Side-chain substitutions in a minibinder against a MarR family regulator

The target was a MarR family transcriptional regulator from Pseudomonadota, represented by this sequence, which may cover only one domain: MNPTDPVNYKRALPTMRLLTRCFQAFERISNANVRRLGLTGPQFDILATLGNTDGMTFRELGERTLITKGTLTGVVDRLEARALVSRCANESDGRSTRVKLTAEGQALFERVFPEQLAHCSSAFDAHGCEELADLNDRLARLLASLEAFDGSQSAAPNGENDE

Its site was a largely helical surface with adjoining loops, carrying both nonpolar and charged side chains. The starting design, an 87-residue minibinder, had this sequence: MSLEELLEKVLEEYERFRANGRKGWAVYFDASSYFSAKTKEEMEEIVEELKALAEERGYVLKASKPMEVGGLWWVHNLQIISLEEAR

Backbone model:
Amino acid sequence: MNPTDPVNYKRALPTMRLLTRCFQAFERISNANVRRLGLTGPQFDILATLGNTDGMTFRELGERTLITKGTLTGVVDRLEARALVSRCANESDGRSTRVKLTAEGQALFERVFPEQLAHCSSAFDAHGCEELADLNDRLARLLASLEAFDGSQSAAPNGENDE
Amino acid sequence: MSLEELLEKVLEEYERFRANGRKGWAVYFDASSYFSAKTKEEMEEIVEELKALAEERGYVLKASKPMEVGGLWWVHNLQIISLEEAR
Repeated sequence: MNPTDPVNYKRALPTMRLLTRCFQAFERISNANVRRLGLTGPQFDILATLGNTDGMTFRELGERTLITKGTLTGVVDRLEARALVSRCANESDGRSTRVKLTAEGQALFERVFPEQLAHCSSAFDAHGCEELADLNDRLARLLASLEAFDGSQSAAPNGENDE
Repeated sequence: MSLEELLEKVLEEYERFRANGRKGWAVYFDASSYFSAKTKEEMEEIVEELKALAEERGYVLKASKPMEVGGLWWVHNLQIISLEEAR
């Protein structure tokens, strides 16, 4: 780029809009089927994240799910009320809480996850493997640049930020 | 993408995880989406190869039980920790 060229601050606008709209469209498809399976989107997200694991702390769940910190506890409470998860003290750190699937929760995960994955995958049937691989590469590069920008803008605060 | 290239991506993410002060096993769902197999036996071979590659680099890798979806076999998650942290 010539250093004297004017900045085109609109050049990324279509990218910003398309990224948002694709996420929203996929989220609608995914959540509609999750509701048909008898769960809310956040409940399914926690089941799928905890499936086949020994459990996770709330921090780890916040990192791995799309659930906001402010609602994560409530979603876990509702799953616990359904006997699908349980809480216990973290083995390595008794100050943190570990959430894990119960046997019933694991059984539900094993039943619903393959069906949800198949449903969501079918939404991409119009796109070939090479097309999606190319898109993945482009999205990965974009993600890396966005993360690098964010890191250059923020100091590392001393507090925990559970996402 | 080769299995070695895939593992390098996972290890880079793990080291960022540790650098941010996070400890214990890191769970990776995204990495497992980059490979599948036509048979359970083939998937088990891939997992064993990934485990061996991880060990060579000083890490322990576990994989969830293989599961069949849509005629293909895949692993729901991979879990990784450095040998240093695992002791």

All structures and changes in binding were predicted computationally, and none was confirmed by measurement. Each mutant of the binder was compared with the template, the best design up to that point.

There was reason to expect that glutamine in place of Arg22 and methionine in place of His76 would make binding much weaker. Both were loop residues: Arg22 had formed a salt bridge with target Glu63, while His76 had hydrogen-bonded to the backbone of target Ala48 and rested against Phe109 and Phe113. The mutant could not be placed reliably on the target.

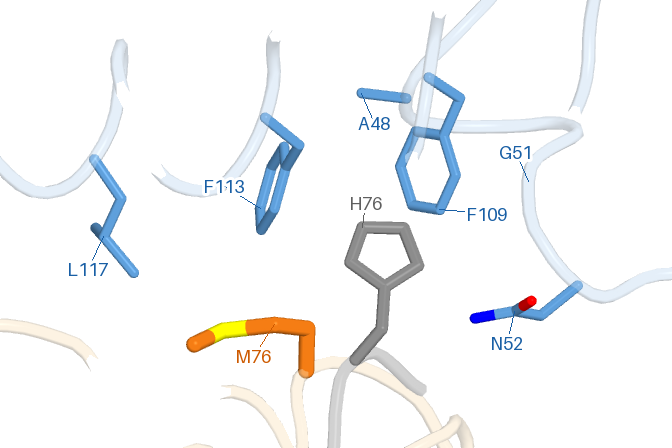
Methionine (orange) in place of binder His76 (gray), with target residues including Ala48, Phe109 and Phe113 in blue. Throughout, dashed lines are the polar contacts of just the one model drawn; the text counts only contacts that most of the models share.

With tyrosines in place of Trp74 and His76, the target was predicted to be engaged less well. Trp74, on the fourth strand, had lain against target Phe113 and Leu117. No dependable complex emerged, suggesting that aromatic rings at both positions were not enough.

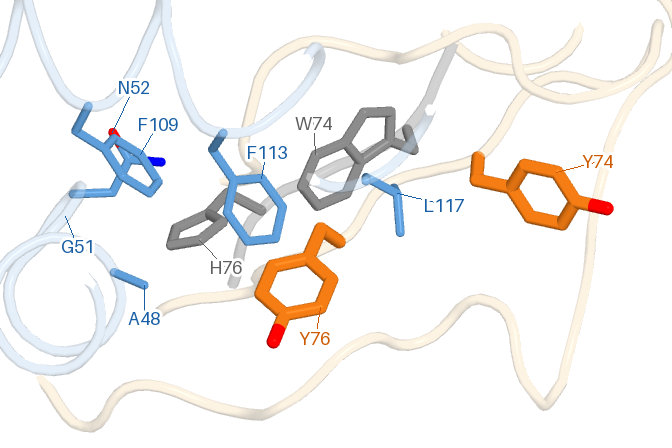
Tyrosines in place of binder Trp74 and His76, near target Phe109, Phe113 and Leu117.

Given arginines in place of Asn20 and Lys65, the binder was expected to bind more strongly. Position 20, in the first helix, had no lasting contact before or after. In its loop, Arg65 gained what lysine had lacked: packing and a backbone hydrogen bond with target Asn52, and a salt bridge with target Asp54. The binder also shifted, so the gain could not be assigned to that bridge alone. This mutant became the template.

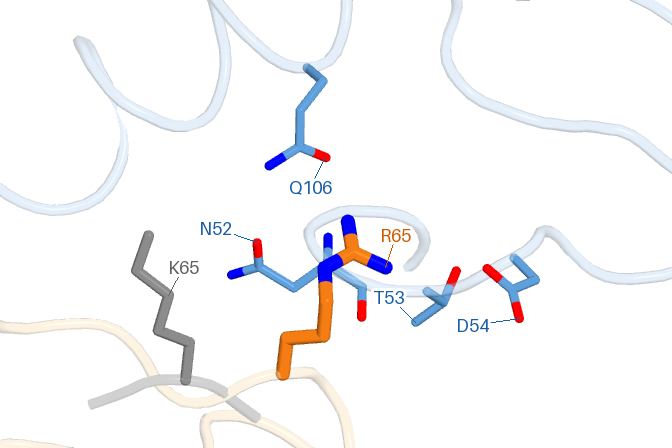
Arginine in place of binder Lys65, near target Asn52, Thr53 and Asp54.

Glutamate in place of Ala19, proline in place of Arg65 and threonine in place of His76 gave reason to expect far weaker binding. No reliable complex was obtained. Helical Ala19 had had no regular partner, but proline could not retain the bridge to target Asp54, and threonine probably offered less than histidine to the target's phenylalanines.

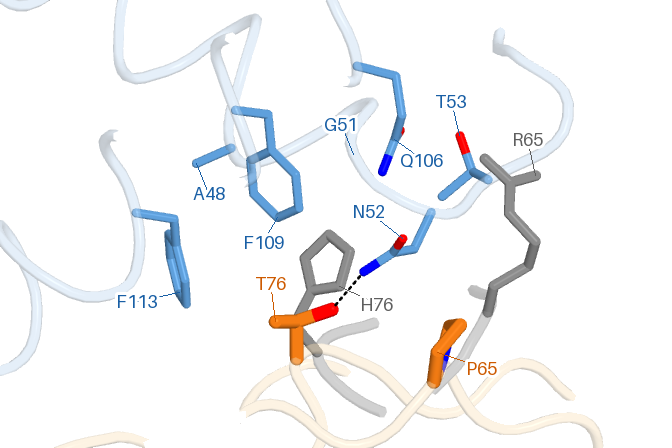
Proline and threonine in place of binder Arg65 and His76, near target Asn52, Phe109 and Phe113.

With tryptophan in place of Arg16 and phenylalanine in place of Val27, modelled engagement was poorer. Helical Trp16 only grazed target Glu147. On the first strand, Val27 had touched target Met56 and made a backbone hydrogen bond to target Arg64. Phenylalanine kept neither contact and the binder moved, perhaps because the ring was too bulky.

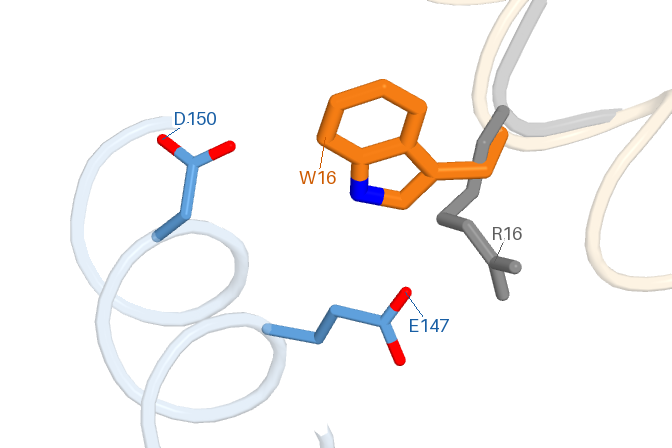
Tryptophan in place of binder Arg16, near target Glu147 and Asp150, with the earlier binder superimposed on the new arrangement.

Carrying lysine in place of Arg65, arginine in place of Gly70 and tyrosine in place of Trp74, the binder was predicted to bind more strongly. The restored Lys65 gave up the bridge to target Asp54, and position 74 had no persistent contact either way. Where glycine had offered nothing, however, loop residue Arg70 lay along target Ala118 and Ser122, hydrogen-bonded to Ser121 and paired with Asp125, plausibly outweighing the loss. The binder also shifted, pairing its Glu13 with target Arg64. All three substitutions were carried forward.

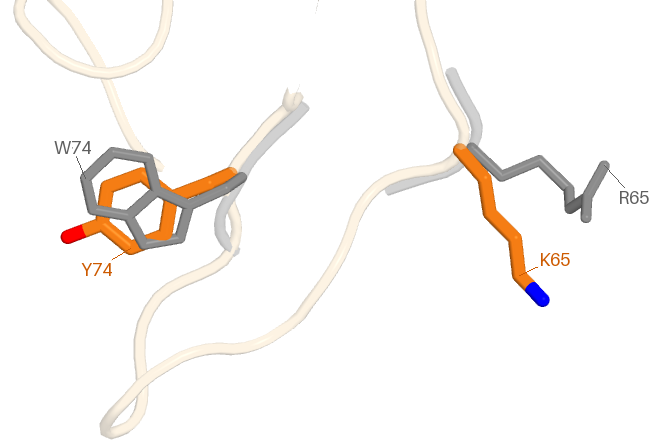
Lysine and tyrosine in place of binder Arg65 and Trp74, with the earlier binder superimposed and no target residue near enough to draw.

There was reason to expect that serine in place of Glu13, leucine in place of Arg20 and glycine in place of Lys23 would greatly weaken binding. In this template Glu13 and Arg20 had paired with target Arg64 and Glu63, and loop residue Lys23 had touched target Ser92. The mutant's placement was uncertain, possibly because those complementary charges were gone.

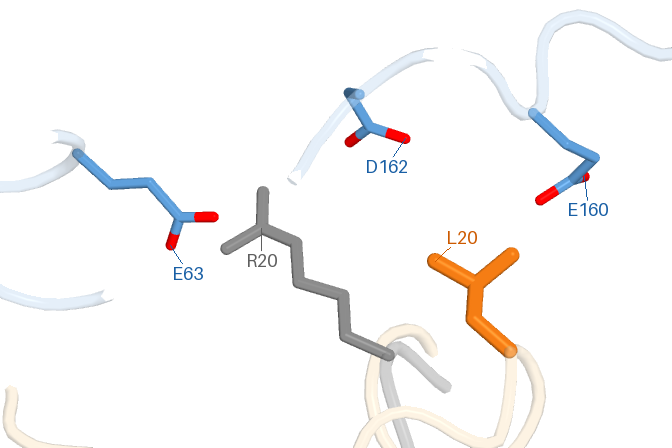
Leucine in place of binder Arg20, overlaid on the template complex near target Glu63, Glu160 and Asp162.

With isoleucine in place of Met67 and phenylalanine in place of His76, computed engagement was worse. Ile67, on the third strand, still met target Phe113 and Pro114, and Phe76 met target Phe113 and Leu117. Both positions lost target Phe109, however, and the nonpolar ring could not reproduce histidine's hydrogen bond to target Ala48.

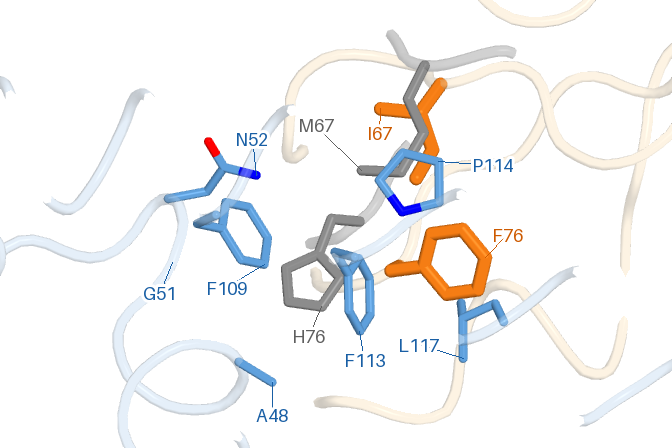
Isoleucine and phenylalanine in place of binder Met67 and His76, near target Ala48, Phe109, Phe113 and Pro114.

Given arginine in place of Val27 and tyrosine in place of Phe29, the binder was expected to bind far less strongly. Both new strand residues hydrogen-bonded to target Thr49, but Arg27 brought positive charge close to target Arg64, whose bridge to binder Glu13 disappeared. Repulsion may have outweighed the added bonds.

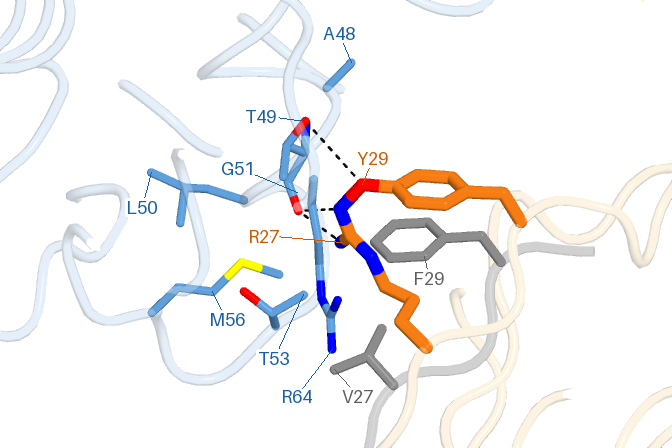
Arginine and tyrosine in place of binder Val27 and Phe29, near target Thr49, Met56 and Arg64.

Tyrosine in place of Lys23 and histidine in place of Gln79 gave reason to expect much weaker binding. Lys23 had touched target Ser92, and Gln79, on the fifth strand, had hydrogen-bonded to the backbone of target Asn52. Without a trustworthy complex, the size of the loss remained unexplained.

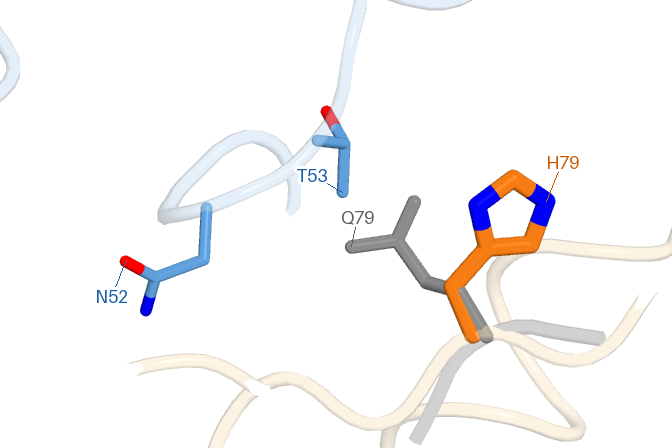
Histidine in place of binder Gln79, overlaid on the template complex near target Asn52 and Thr53.

With serine in place of Arg22, lysine in place of Arg70 and arginine in place of Asn77, predicted engagement declined. The first two gave up salt bridges to target Glu63 and Asp125. Arg77, on the fifth strand, added backbone partners in target Ala48 and Thr49, but approached the similarly charged target Arg64, which lost binder Glu13 as the complex rearranged.

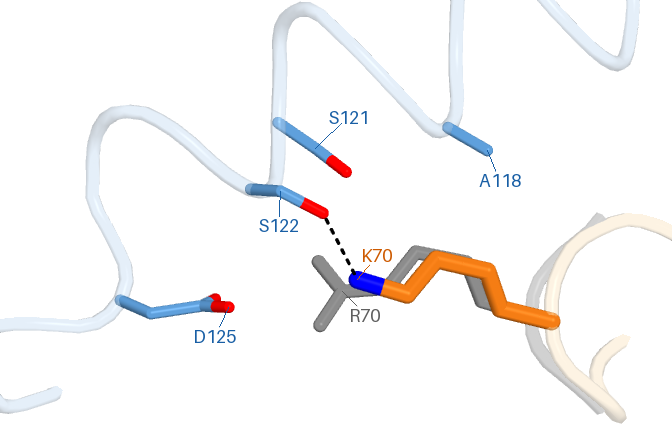
Lysine in place of binder Arg70, near target Ala118, Ser122 and Asp125.

Bearing lysine in place of Phe17 and glutamine in place of Phe29, the binder was predicted to bind more strongly. Helical Phe17 had merely brushed target Glu60, whereas lysine formed a salt bridge with it. Gln29 traded packing against target Thr49, Met56 and Arg64 for a hydrogen bond to the Thr49 backbone, and binder His76 and Asn77 gained bonds to target Asn52. Either substitution may have improved the polar match, and both entered the template.

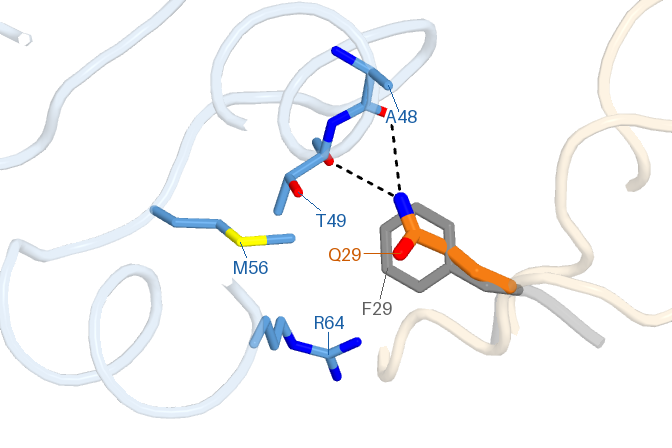
Glutamine in place of binder Phe29, near target Thr49, Met56 and Arg64.

There was reason to expect far weaker binding from alanine in place of Arg22, tryptophan in place of Arg70 and threonine in place of Asn77. No credible complex resulted. The arginines' charges were removed, and threonine may have been too short to bond, as Asn77 had, to the backbone of target Gly51 and Asn52.

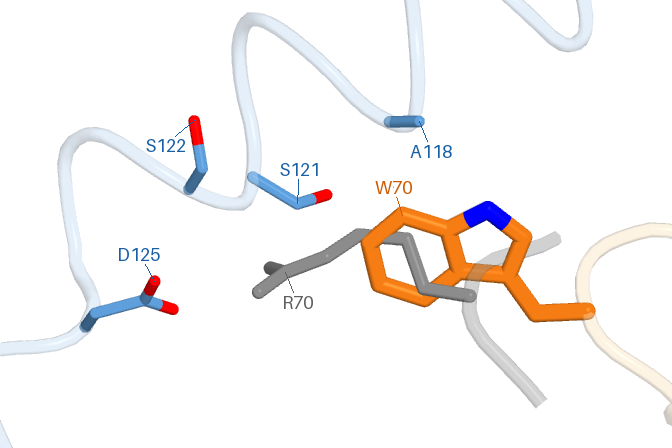
Tryptophan in place of binder Arg70, near target Ala118, Ser121 and Asp125.

With proline in place of Arg22, tyrosine in place of Arg70 and histidine in place of Asn77, modelled engagement was far worse. The binder's position was unresolved, and neither proline nor tyrosine could have replaced the bridges to target Glu63 and Asp125.

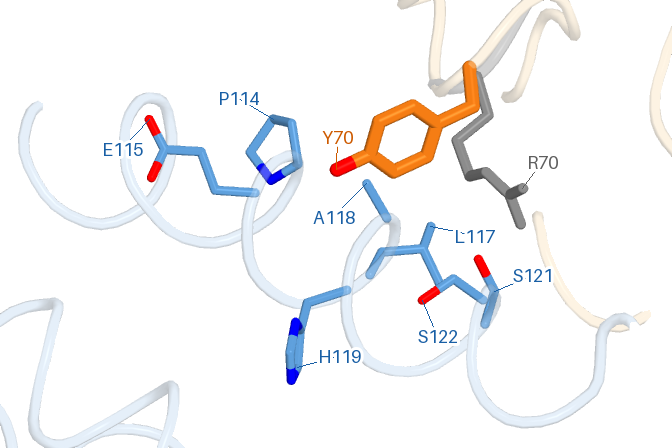
Tyrosine in place of binder Arg70, overlaid on the template complex near target Ala118, Ser121 and Ser122.

Given asparagine in place of Gln29, glycine in place of Arg70 and tyrosine in place of Asn77, the binder was expected to bind much less strongly. It could not be positioned reliably. Glycine removed the side chain reaching target Asp125, while the shorter amide and bulky ring may have disrupted bonds to the target's backbone.

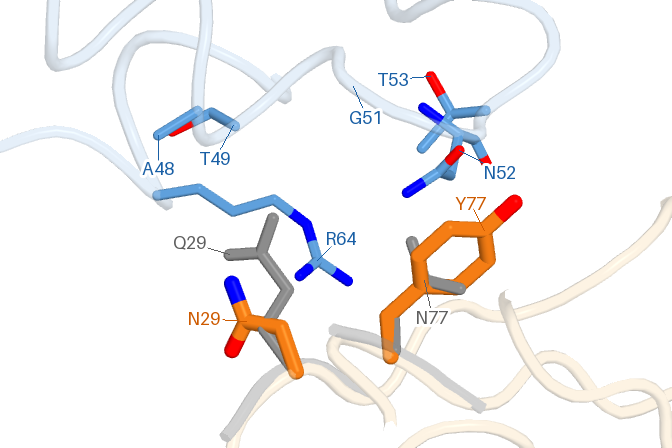
Asparagine and tyrosine in place of binder Gln29 and Asn77, overlaid on the template complex near target Thr49, Gly51 and Asn52.

Lysines in place of Arg22 and Arg70 gave reason to expect much weaker binding. Although charge was conserved, their bridges to target Glu63 and Asp125 were lost, and Lys22 remained near the positive target Arg59. Arginine's longer reach and broader hydrogen-bonding group probably mattered at one or both positions.

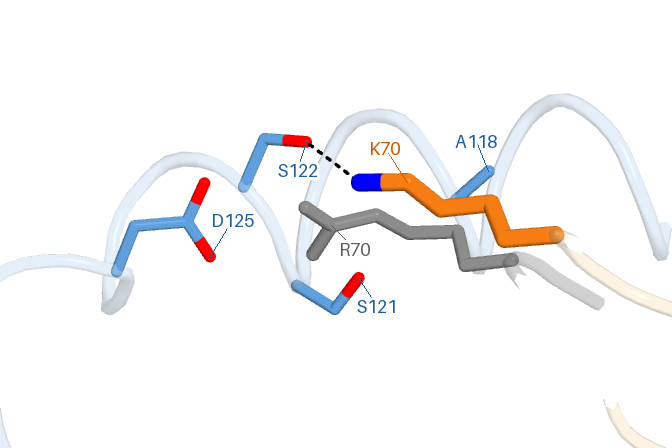
Lysine in place of binder Arg70, near target Ser121, Ser122 and Asp125.

With tyrosine in place of Arg70 and valine in place of His76, predicted engagement fell sharply. No dependable structure was obtained, but tyrosine lacked the charge to pair with target Asp125, and valine's side chain could not hydrogen-bond to target Ala48 or Asn52.

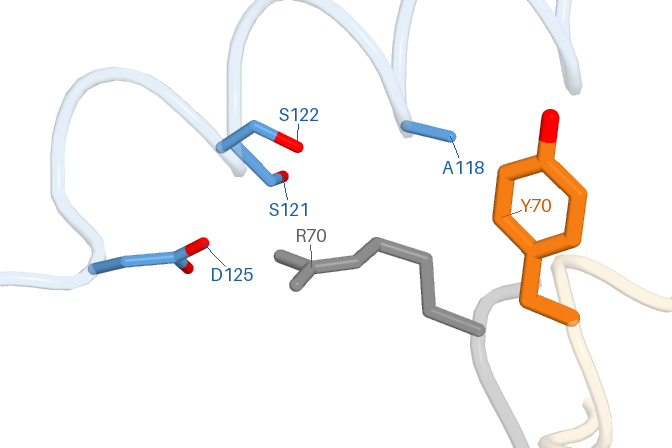
Tyrosine in place of binder Arg70, near target Ala118, Ser121 and Asp125.

Carrying glutamine in place of Arg20 and histidine in place of Arg70, the binder was computed to bind far less strongly. Gln20 no longer paired with target Glu63, and His70 retained only its contact with target Ala118, again pointing to lost salt bridges.

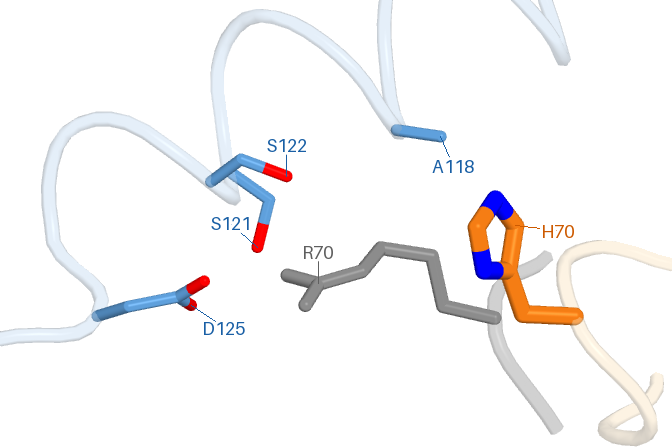
Histidine in place of binder Arg70, near target Ala118, Ser122 and Asp125.

The best design overall differed from the start by Lys17, Arg20, Gln29, Arg70 and Tyr74. Its interface was modelled with confidence, and its predicted binding was far better than that of the starting design. Its sequence was: MSLEELLEKVLEEYERKRARGRKGWAVYQDASSYFSAKTKEEMEEIVEELKALAEERGYVLKASKPMEVRGLWYVHNLQIISLEEAR

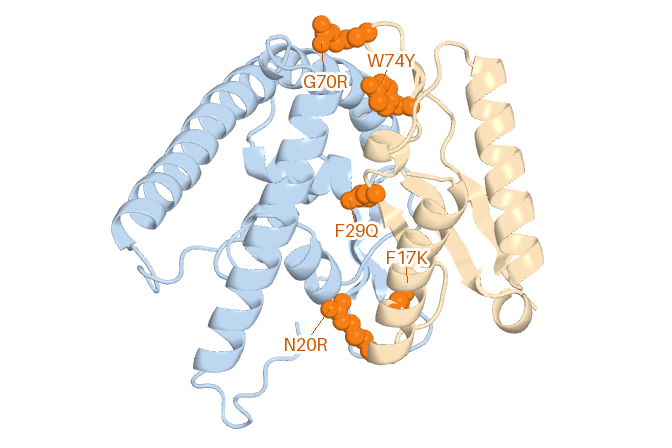
The final complex, with the target pale blue, the binder pale orange and side chains differing from the start as orange spheres.

Because substitutions always came in groups, the needs of single positions remained inferences. The predictions favored complementary charges, with binder Glu13 facing target Arg64, Lys17 facing target Glu60, and Arg20 and Arg22 facing target Glu63. They also favored arginine at binder position 70, reaching target Ser121 and Asp125. The target's backbone from Ala48 to Asn52 was best served by neutral hydrogen-bonding groups, namely binder Gln29, Asn77, Gln79 and His76, whose ring also met target Phe109 and Phe113. Nonpolar contact came from binder Met67 and Val69 around target Pro114, and from a compact Val27 beside target Thr53 and Met56. The predictions argued against replacing binder His76 or Asn77, exchanging Arg22 or Arg70 even for lysine, enlarging Val27, or bringing positive charge near target Arg64.